Scientist: The target is a bacterial SHSP domain-containing protein: MTTPQQQEMPIIPYDIYESPQELVLFLPLGGVKKESLTLSIKDYKLVIRGERAQPILKDNLIPIKESCYRGPIHQEIDLPPQVYFDKIHSKLSPDNTLQVIVPKALIPEKIALEVEYDAG

The starting minibinder is: GPVPNLDLPPKEMLEYLKEAIKNPKPGEIPIPIVAEEDYTEEQFKELKELVPKYLRALMRANKEAEEAAQ

Structure prediction before any mutation:
């Protein structure tokens, strides 16, 4: 077992769902400051940035266990080929879950037949 | 440079997209974050038309900038 790296920026957990028409990503961003959140495209990757702030604590609280990551968030997500980058859209739910919809490039039936015929 | 947060109210979002289409700048491309429930039916229809135009305009500006650097 390798020694786990401590205090580095963790990978944000996210789920990807797929249909023939699209990929849908769900990223739970609880604790991330909404105004710090950005979603972008760079080098054919999705890039998510934000900041998970320290909680505001009453003066007389002392730490007992602090295992939640606080600080800057930076996640790059590679997308599979044949997606429409110009049709990506996203929304943030009230529970601070970011949903990113990535439509897949549909292969028209006519074009798909031509490709199969040529390869065959 | 820093990527803007594109979680804007509907009117501001539509204005931003229209301006960016007219004057696209190369670089990292911010993606709008949209709460559909905040939009009227007409505003959301316009948004759906503008977002692909916006993304294509910025992608084209990046391609042109890349070609000019070769």

Colleague: All structures and binding outcomes here are computed, and none has been measured.

Scientist: Does changing the binder's Ile33 to Met lose or gain affinity?

Colleague: It loses predicted affinity. In this loop, Ile33 rests against target Leu37, Lys91 and Leu92, while Met keeps only Leu37. A compact, branched side chain may fit here better than a flexible one.

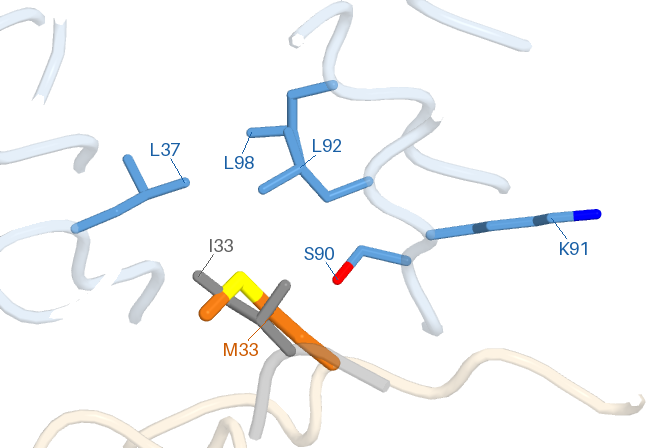
Ile33 to Met, with the old side chain gray, the new one orange, and target residues, including Leu37, Lys91 and Leu92, blue. Here and below, any dashes link polar atoms that lie close in one sampled model; the discussion ignores those that don't recur across predictions.

Scientist: Is the Ile31 to Met candidate a weaker or stronger partner?

Colleague: Weaker than the start, the predictions say. Both loop residues make a backbone hydrogen bond with target Leu39 and nestle against Leu39, Ser40, Ile41 and Ile88, so the contacts don't explain the drop.

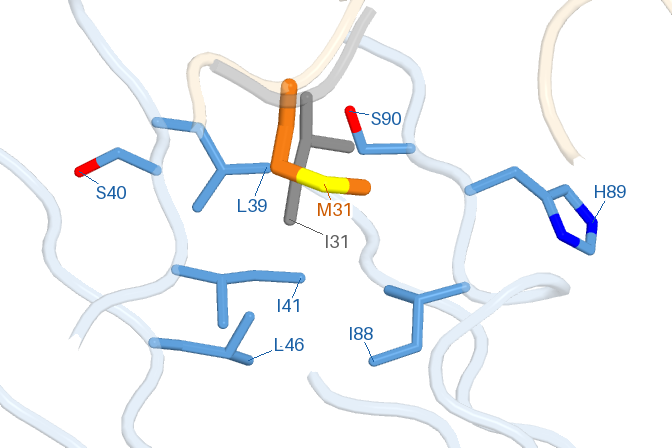
Ile31 to Met, near target Leu39, Ser40, Ile41 and Ile88.

Scientist: Suppose we change Arg56 to Lys, in the binder's second helix. What happens?

Colleague: Little change is predicted, and Arg stays. Both positive side chains lie against target Asp86 and form a salt bridge with it, which probably makes them interchangeable.

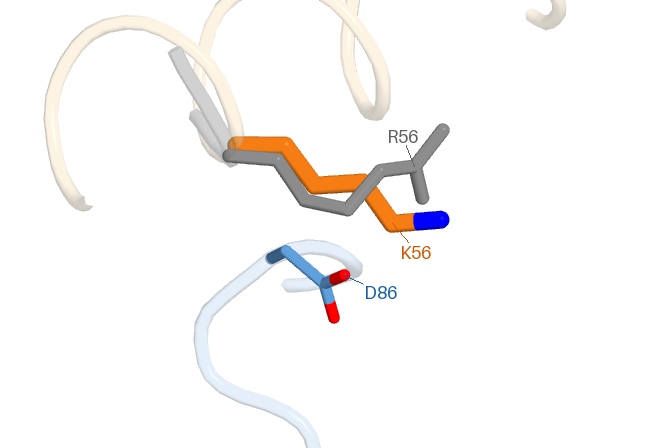
Arg56 to Lys, beside target Asp86.

Scientist: With Pro32 to Ser, does the binder become less sticky?

Colleague: Yes, far less in the predictions. The backbone of Pro32 hydrogen-bonds to target Ser90, but with Ser the binder has no reliable placement. Proline's rigid ring may hold this loop in shape for binding.

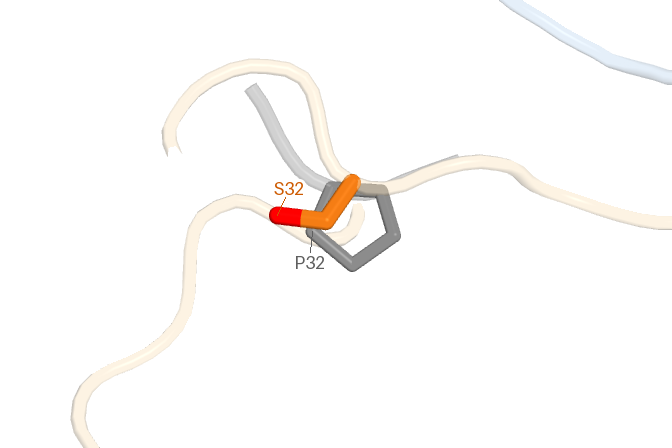
Pro32 to Ser, with no target residue near enough to draw.

Scientist: Is Glu41 to Pro better, worse or the same?

Colleague: Better, as modelled, and it becomes the running best. Neither residue at this position in the second helix keeps steady contact with the target, so the interface offers no direct explanation.

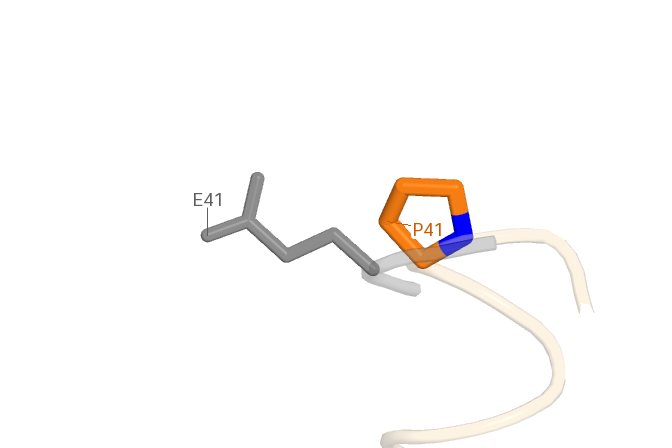
Glu41 to Pro, with no target residue within drawing range.

Scientist: Which way do Pro26 to Ala, Ala35 to Gln and Phe44 to Leu together shift affinity?

Colleague: Upward, by prediction, and all three carry forward. Loop position 26 and helix position 44 have no lasting target contact before or after. Unlike Ala, Gln35 grazes target Lys34 and Leu92, and its loop neighbour Glu36 gains a salt bridge with target Lys91. That pairing may help, but no single substitution can take the credit.

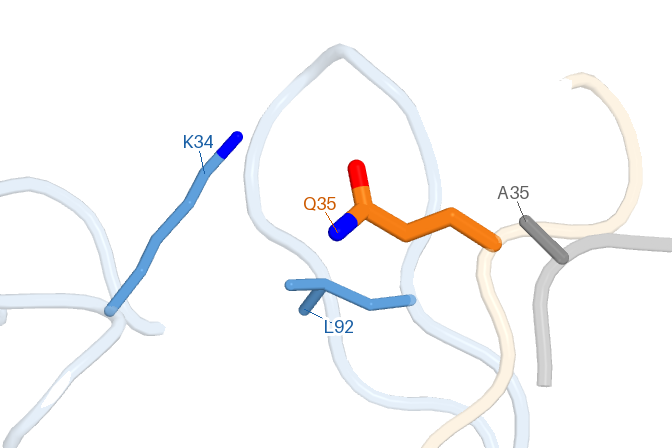
Ala35 to Gln, near target Lys34 and Leu92.

Scientist: Does combining Asn5 to Asp, Ile31 to Ser and Arg56 to Leu lose or gain affinity?

Colleague: It loses a great deal of predicted affinity, and no dependable bound arrangement emerges. Asn5 had hydrogen-bonded to the target backbone at Lys34, Glu35 and Leu37, Ile31 supplied hydrophobic packing, and Arg56 paired with target Asp86. Each loses the chemistry for its role, so any could be responsible.

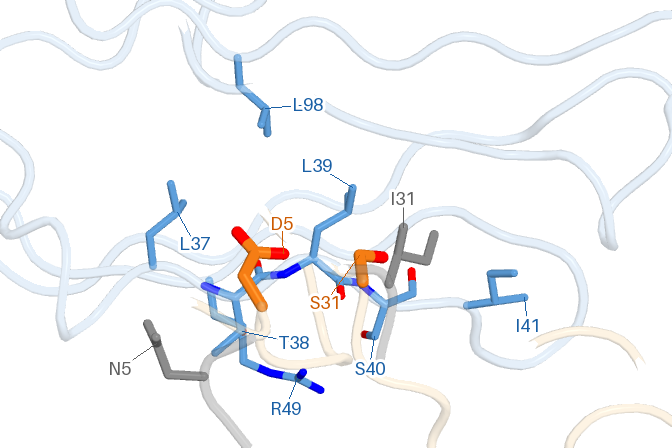
Ile31 to Ser and Asn5 to Asp, laid onto the earlier pose near target Leu37, Leu39 and Ile41.

Scientist: Do Ile31 to Leu, Val34 to Phe and Met59 to Glu make a weaker or stronger partner?

Colleague: Weaker, as computed. Leu31 keeps Ile's contacts. Phe34 leans on target His89 and retains the backbone bond to Ser90, but loses the one to Leu92. In the binder's helix, Met59 had packed against target Phe85 and Asp86, whereas Glu only brushes Tyr44 and Phe85. An acid may be unwelcome near Asp86, though the effects can't be separated.

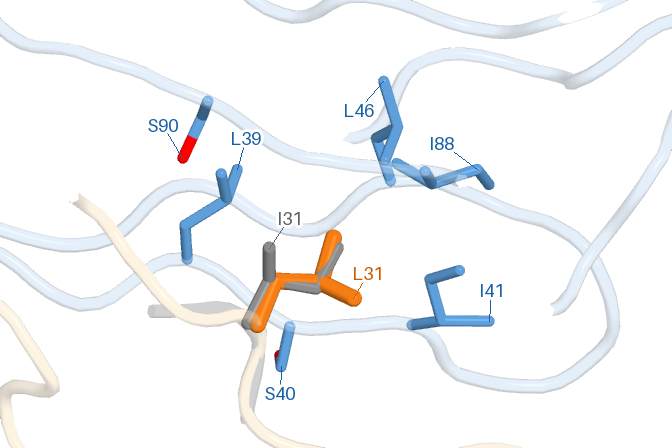
Ile31 to Leu, near target Leu39, Ile41 and Ile88.

Scientist: Suppose we change Asp7 to Trp. What happens to binding?

Colleague: It is expected to weaken. Asp7, in a loop, skims target Lys34 and Leu92. Trp presses against both, but binder Asn5 loses its packing against target Glu35. The bulky ring may disturb the neighbouring loop.

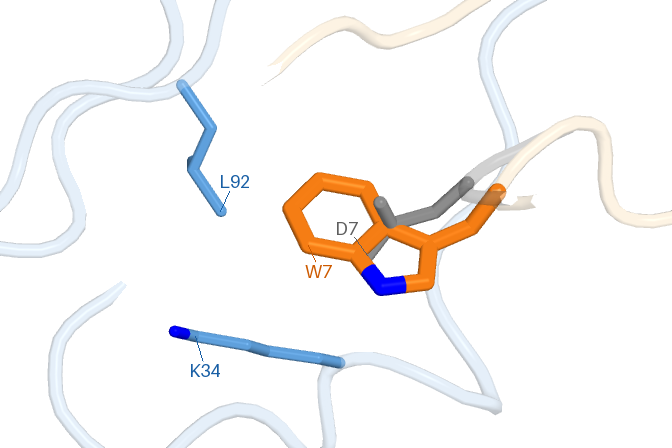
Asp7 to Trp, beside target Lys34 and Leu92.

Scientist: With Glu28 to Tyr, is the binder less sticky?

Colleague: Yes, in the predictions. This loop Glu hydrogen-bonds to target Ser40, lies against Ser40 and Lys42, and forms a salt bridge with Arg49. Tyr keeps only the Lys42 contact, and binder Asn5 also loses bonds to the target backbone. The missing negative charge probably matters.

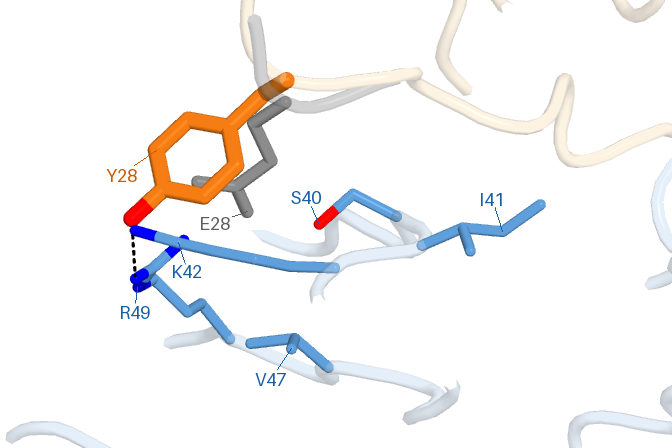
Glu28 to Tyr, near target Ser40, Lys42 and Arg49.

Scientist: Is Asp7 to Leu better, worse or the same?

Colleague: Better, by prediction, so Leu7 joins the running best. It settles against target Lys34, which Asp only skimmed. A moderate hydrophobic side chain may suit lysine's carbon stem without the disturbance seen with Trp.

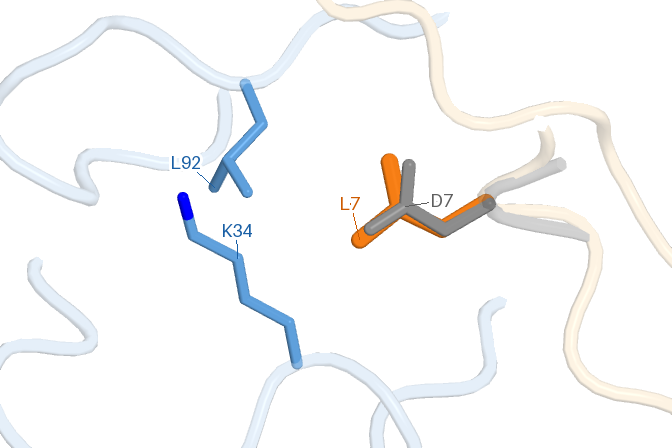
Asp7 to Leu, beside target Lys34 and Leu92.

Scientist: Which way does Ala68 to Lys shift affinity?

Colleague: Neither way appreciably, as modelled, so Ala stays. Neither residue engages the target from this end of the second helix. Binder Val3 picks up contact with target Thr38, without evident benefit.

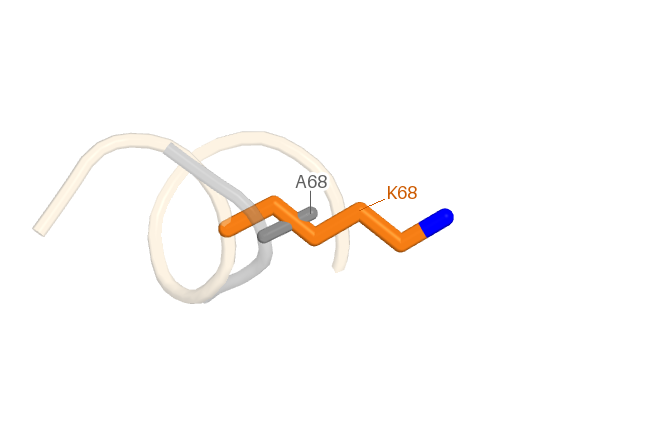
Ala68 to Lys, with no target residue close enough to show.

Scientist: Does Ile29 to Met lose or gain affinity?

Colleague: Neither is predicted, and Ile stays. Met adds packing against target Ile41, but both loop residues bond to it backbone to backbone, which may be what counts here.

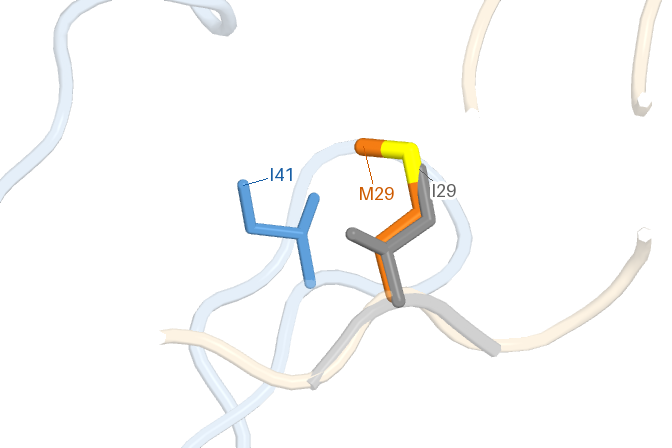
Ile29 to Met, beside target Ile41.

Scientist: Is the Val51 to Glu candidate weaker or stronger?

Colleague: Apparently neither in the predictions, so it isn't kept. This helix position trades a faint touch on target Ile88 for a hydrogen bond to His89, which other binder residues now reach too. Meanwhile, binder Ile33 and Arg56 lose packing against target Leu98 and Asp86 respectively, perhaps cancelling the gains.

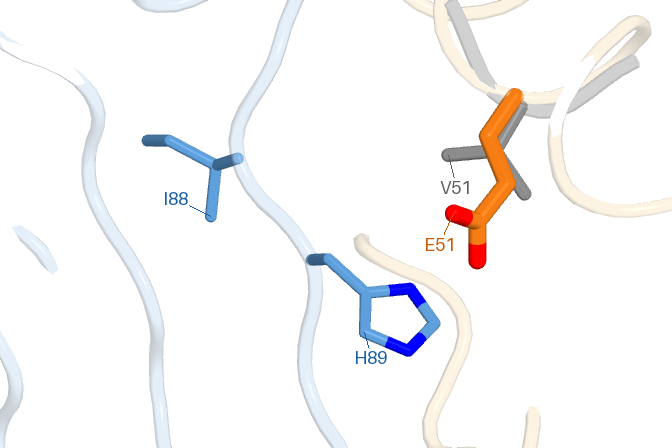
Val51 to Glu, near target Ile88 and His89.

Scientist: Suppose we change Glu37 to Ser. What happens?

Colleague: Little change in binding is expected, and Glu stays. It only brushes target Leu92 and Pro94 from its loop, so Ser probably gives up little by losing touch. Binder Gln35 gains a hydrogen bond to target Lys34.

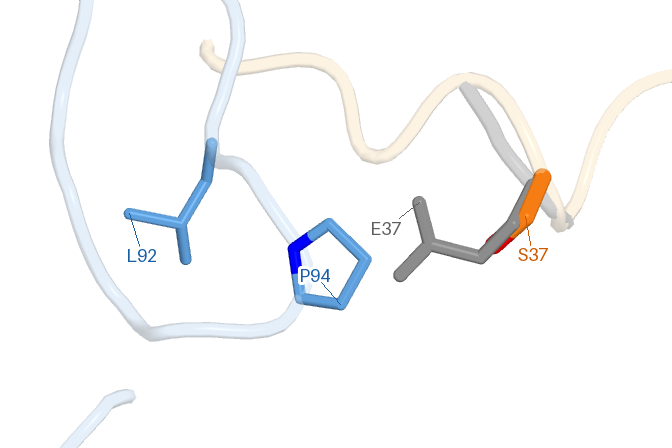
Glu37 to Ser, near target Leu92 and Pro94.

Scientist: With Pro32 to Asn, Ile33 to Phe and Val34 to Glu, is the binder less sticky?

Colleague: Yes, far less as computed, with no trustworthy placement on the target. Pro32 had grazed target Ser90, Ile33 sat among target Leu37, Leu39 and Leu98, and Val34 bonded to the target backbone at Ser90 and Leu92. Losing proline was damaging by itself earlier, and added bulk and charge may compound that.

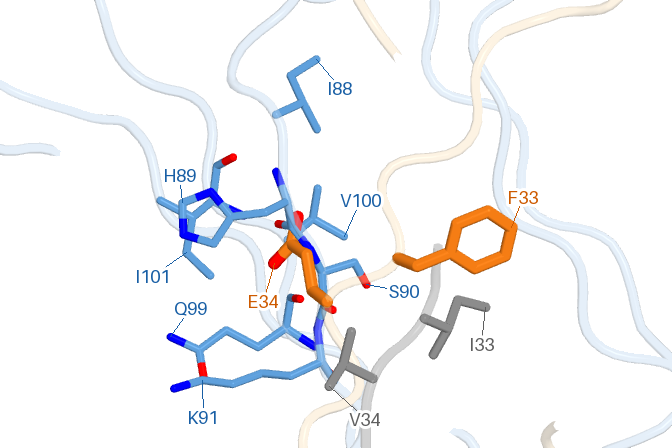
Ile33 to Phe and Val34 to Glu, laid onto the earlier pose near target Ile88, Ser90 and Lys91.

Scientist: On the present running best, is Ile31 to Met better, worse or the same?

Colleague: About the same by prediction, so Ile stays. Met preserves the contacts with target Leu39, Ser40 and Ile41 and adds Ile88, while binder Asn5 and Pro32 gain hydrogen bonds. This substitution hurt the starting design, so its cost seems to depend on the surrounding sequence.

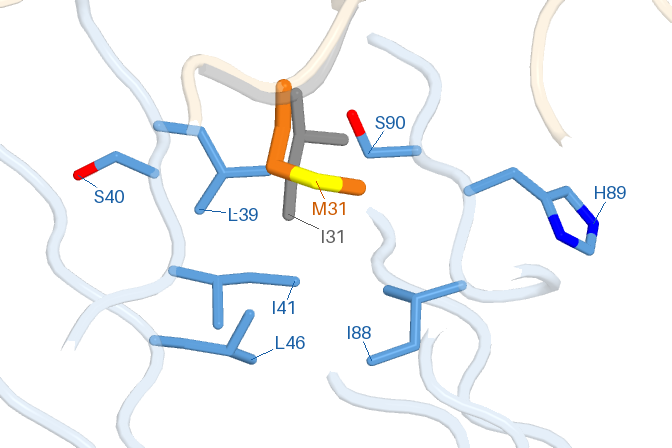
Ile31 to Met, near target Leu39, Ile41, Ile88 and Ser90.

Scientist: Which way do Val3 to Leu, Asn5 to Met and Arg56 to Glu shift affinity?

Colleague: Predicted affinity drops. Leu3 loses Val's light contacts, and Met5 gives up the hydrogen bonds to the target backbone at Lys34 and Leu37. Glu56 puts a negative charge beside target Asp86, where there was a salt bridge. Lost bonds and repulsion are both plausible causes.

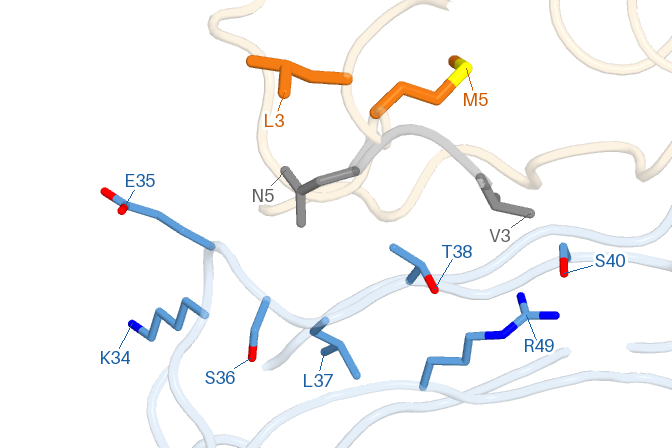
Asn5 to Met and Val3 to Leu, near target Lys34, Glu35, Leu37 and Thr38.

Scientist: Does Glu28 to Leu lose or gain affinity?

Colleague: It loses predicted affinity. Like Tyr, Leu still touches target Lys42 but forfeits the Ser40 hydrogen bond and the Arg49 salt bridge, suggesting that packing alone can't replace the carboxylate.

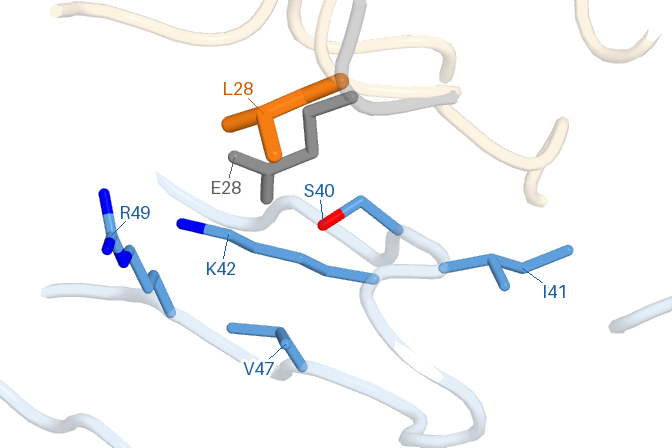
Glu28 to Leu, near target Ser40, Lys42 and Arg49.

Scientist: Which design is best overall?

Colleague: The one carrying Asp7 to Leu, Pro26 to Ala, Ala35 to Gln, Glu41 to Pro and Phe44 to Leu. It has a confidently modelled interface and is predicted to bind far better than the start: GPVPNLLLPPKEMLEYLKEAIKNPKAGEIPIPIVQEEDYTPEQLKELKELVPKYLRALMRANKEAEEAAQ

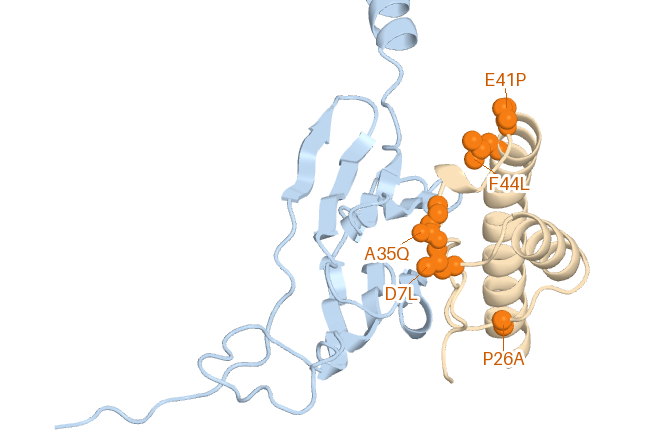
The final complex, with the target pale blue, the binder pale orange, and side chains that differ from the start as orange spheres.

Scientist: What does this target want from a binder?

Colleague: The predictions favor a loop whose backbone at positions 29, 31 and 34 pairs with target Ile41, Leu39, Ser90 and Leu92, with branched hydrophobic side chains at 31 and 33 and proline between them. Around it, they favor Glu28 facing target Arg49, Glu36 facing target Lys91, Asn5 bonding to the target backbone, and a medium hydrophobic residue at 7 against target Lys34. On the helix, Arg or Lys at 56 suits target Asp86, with binder Leu55 and Met59 packing alongside, and Pro41 helps without steady contact.

They disfavor replacing Pro32, putting Tyr or Leu at 28, Met at 33 or Trp at 7, and changing several anchoring residues at once. Extra contacts alone don't reliably improve predicted binding.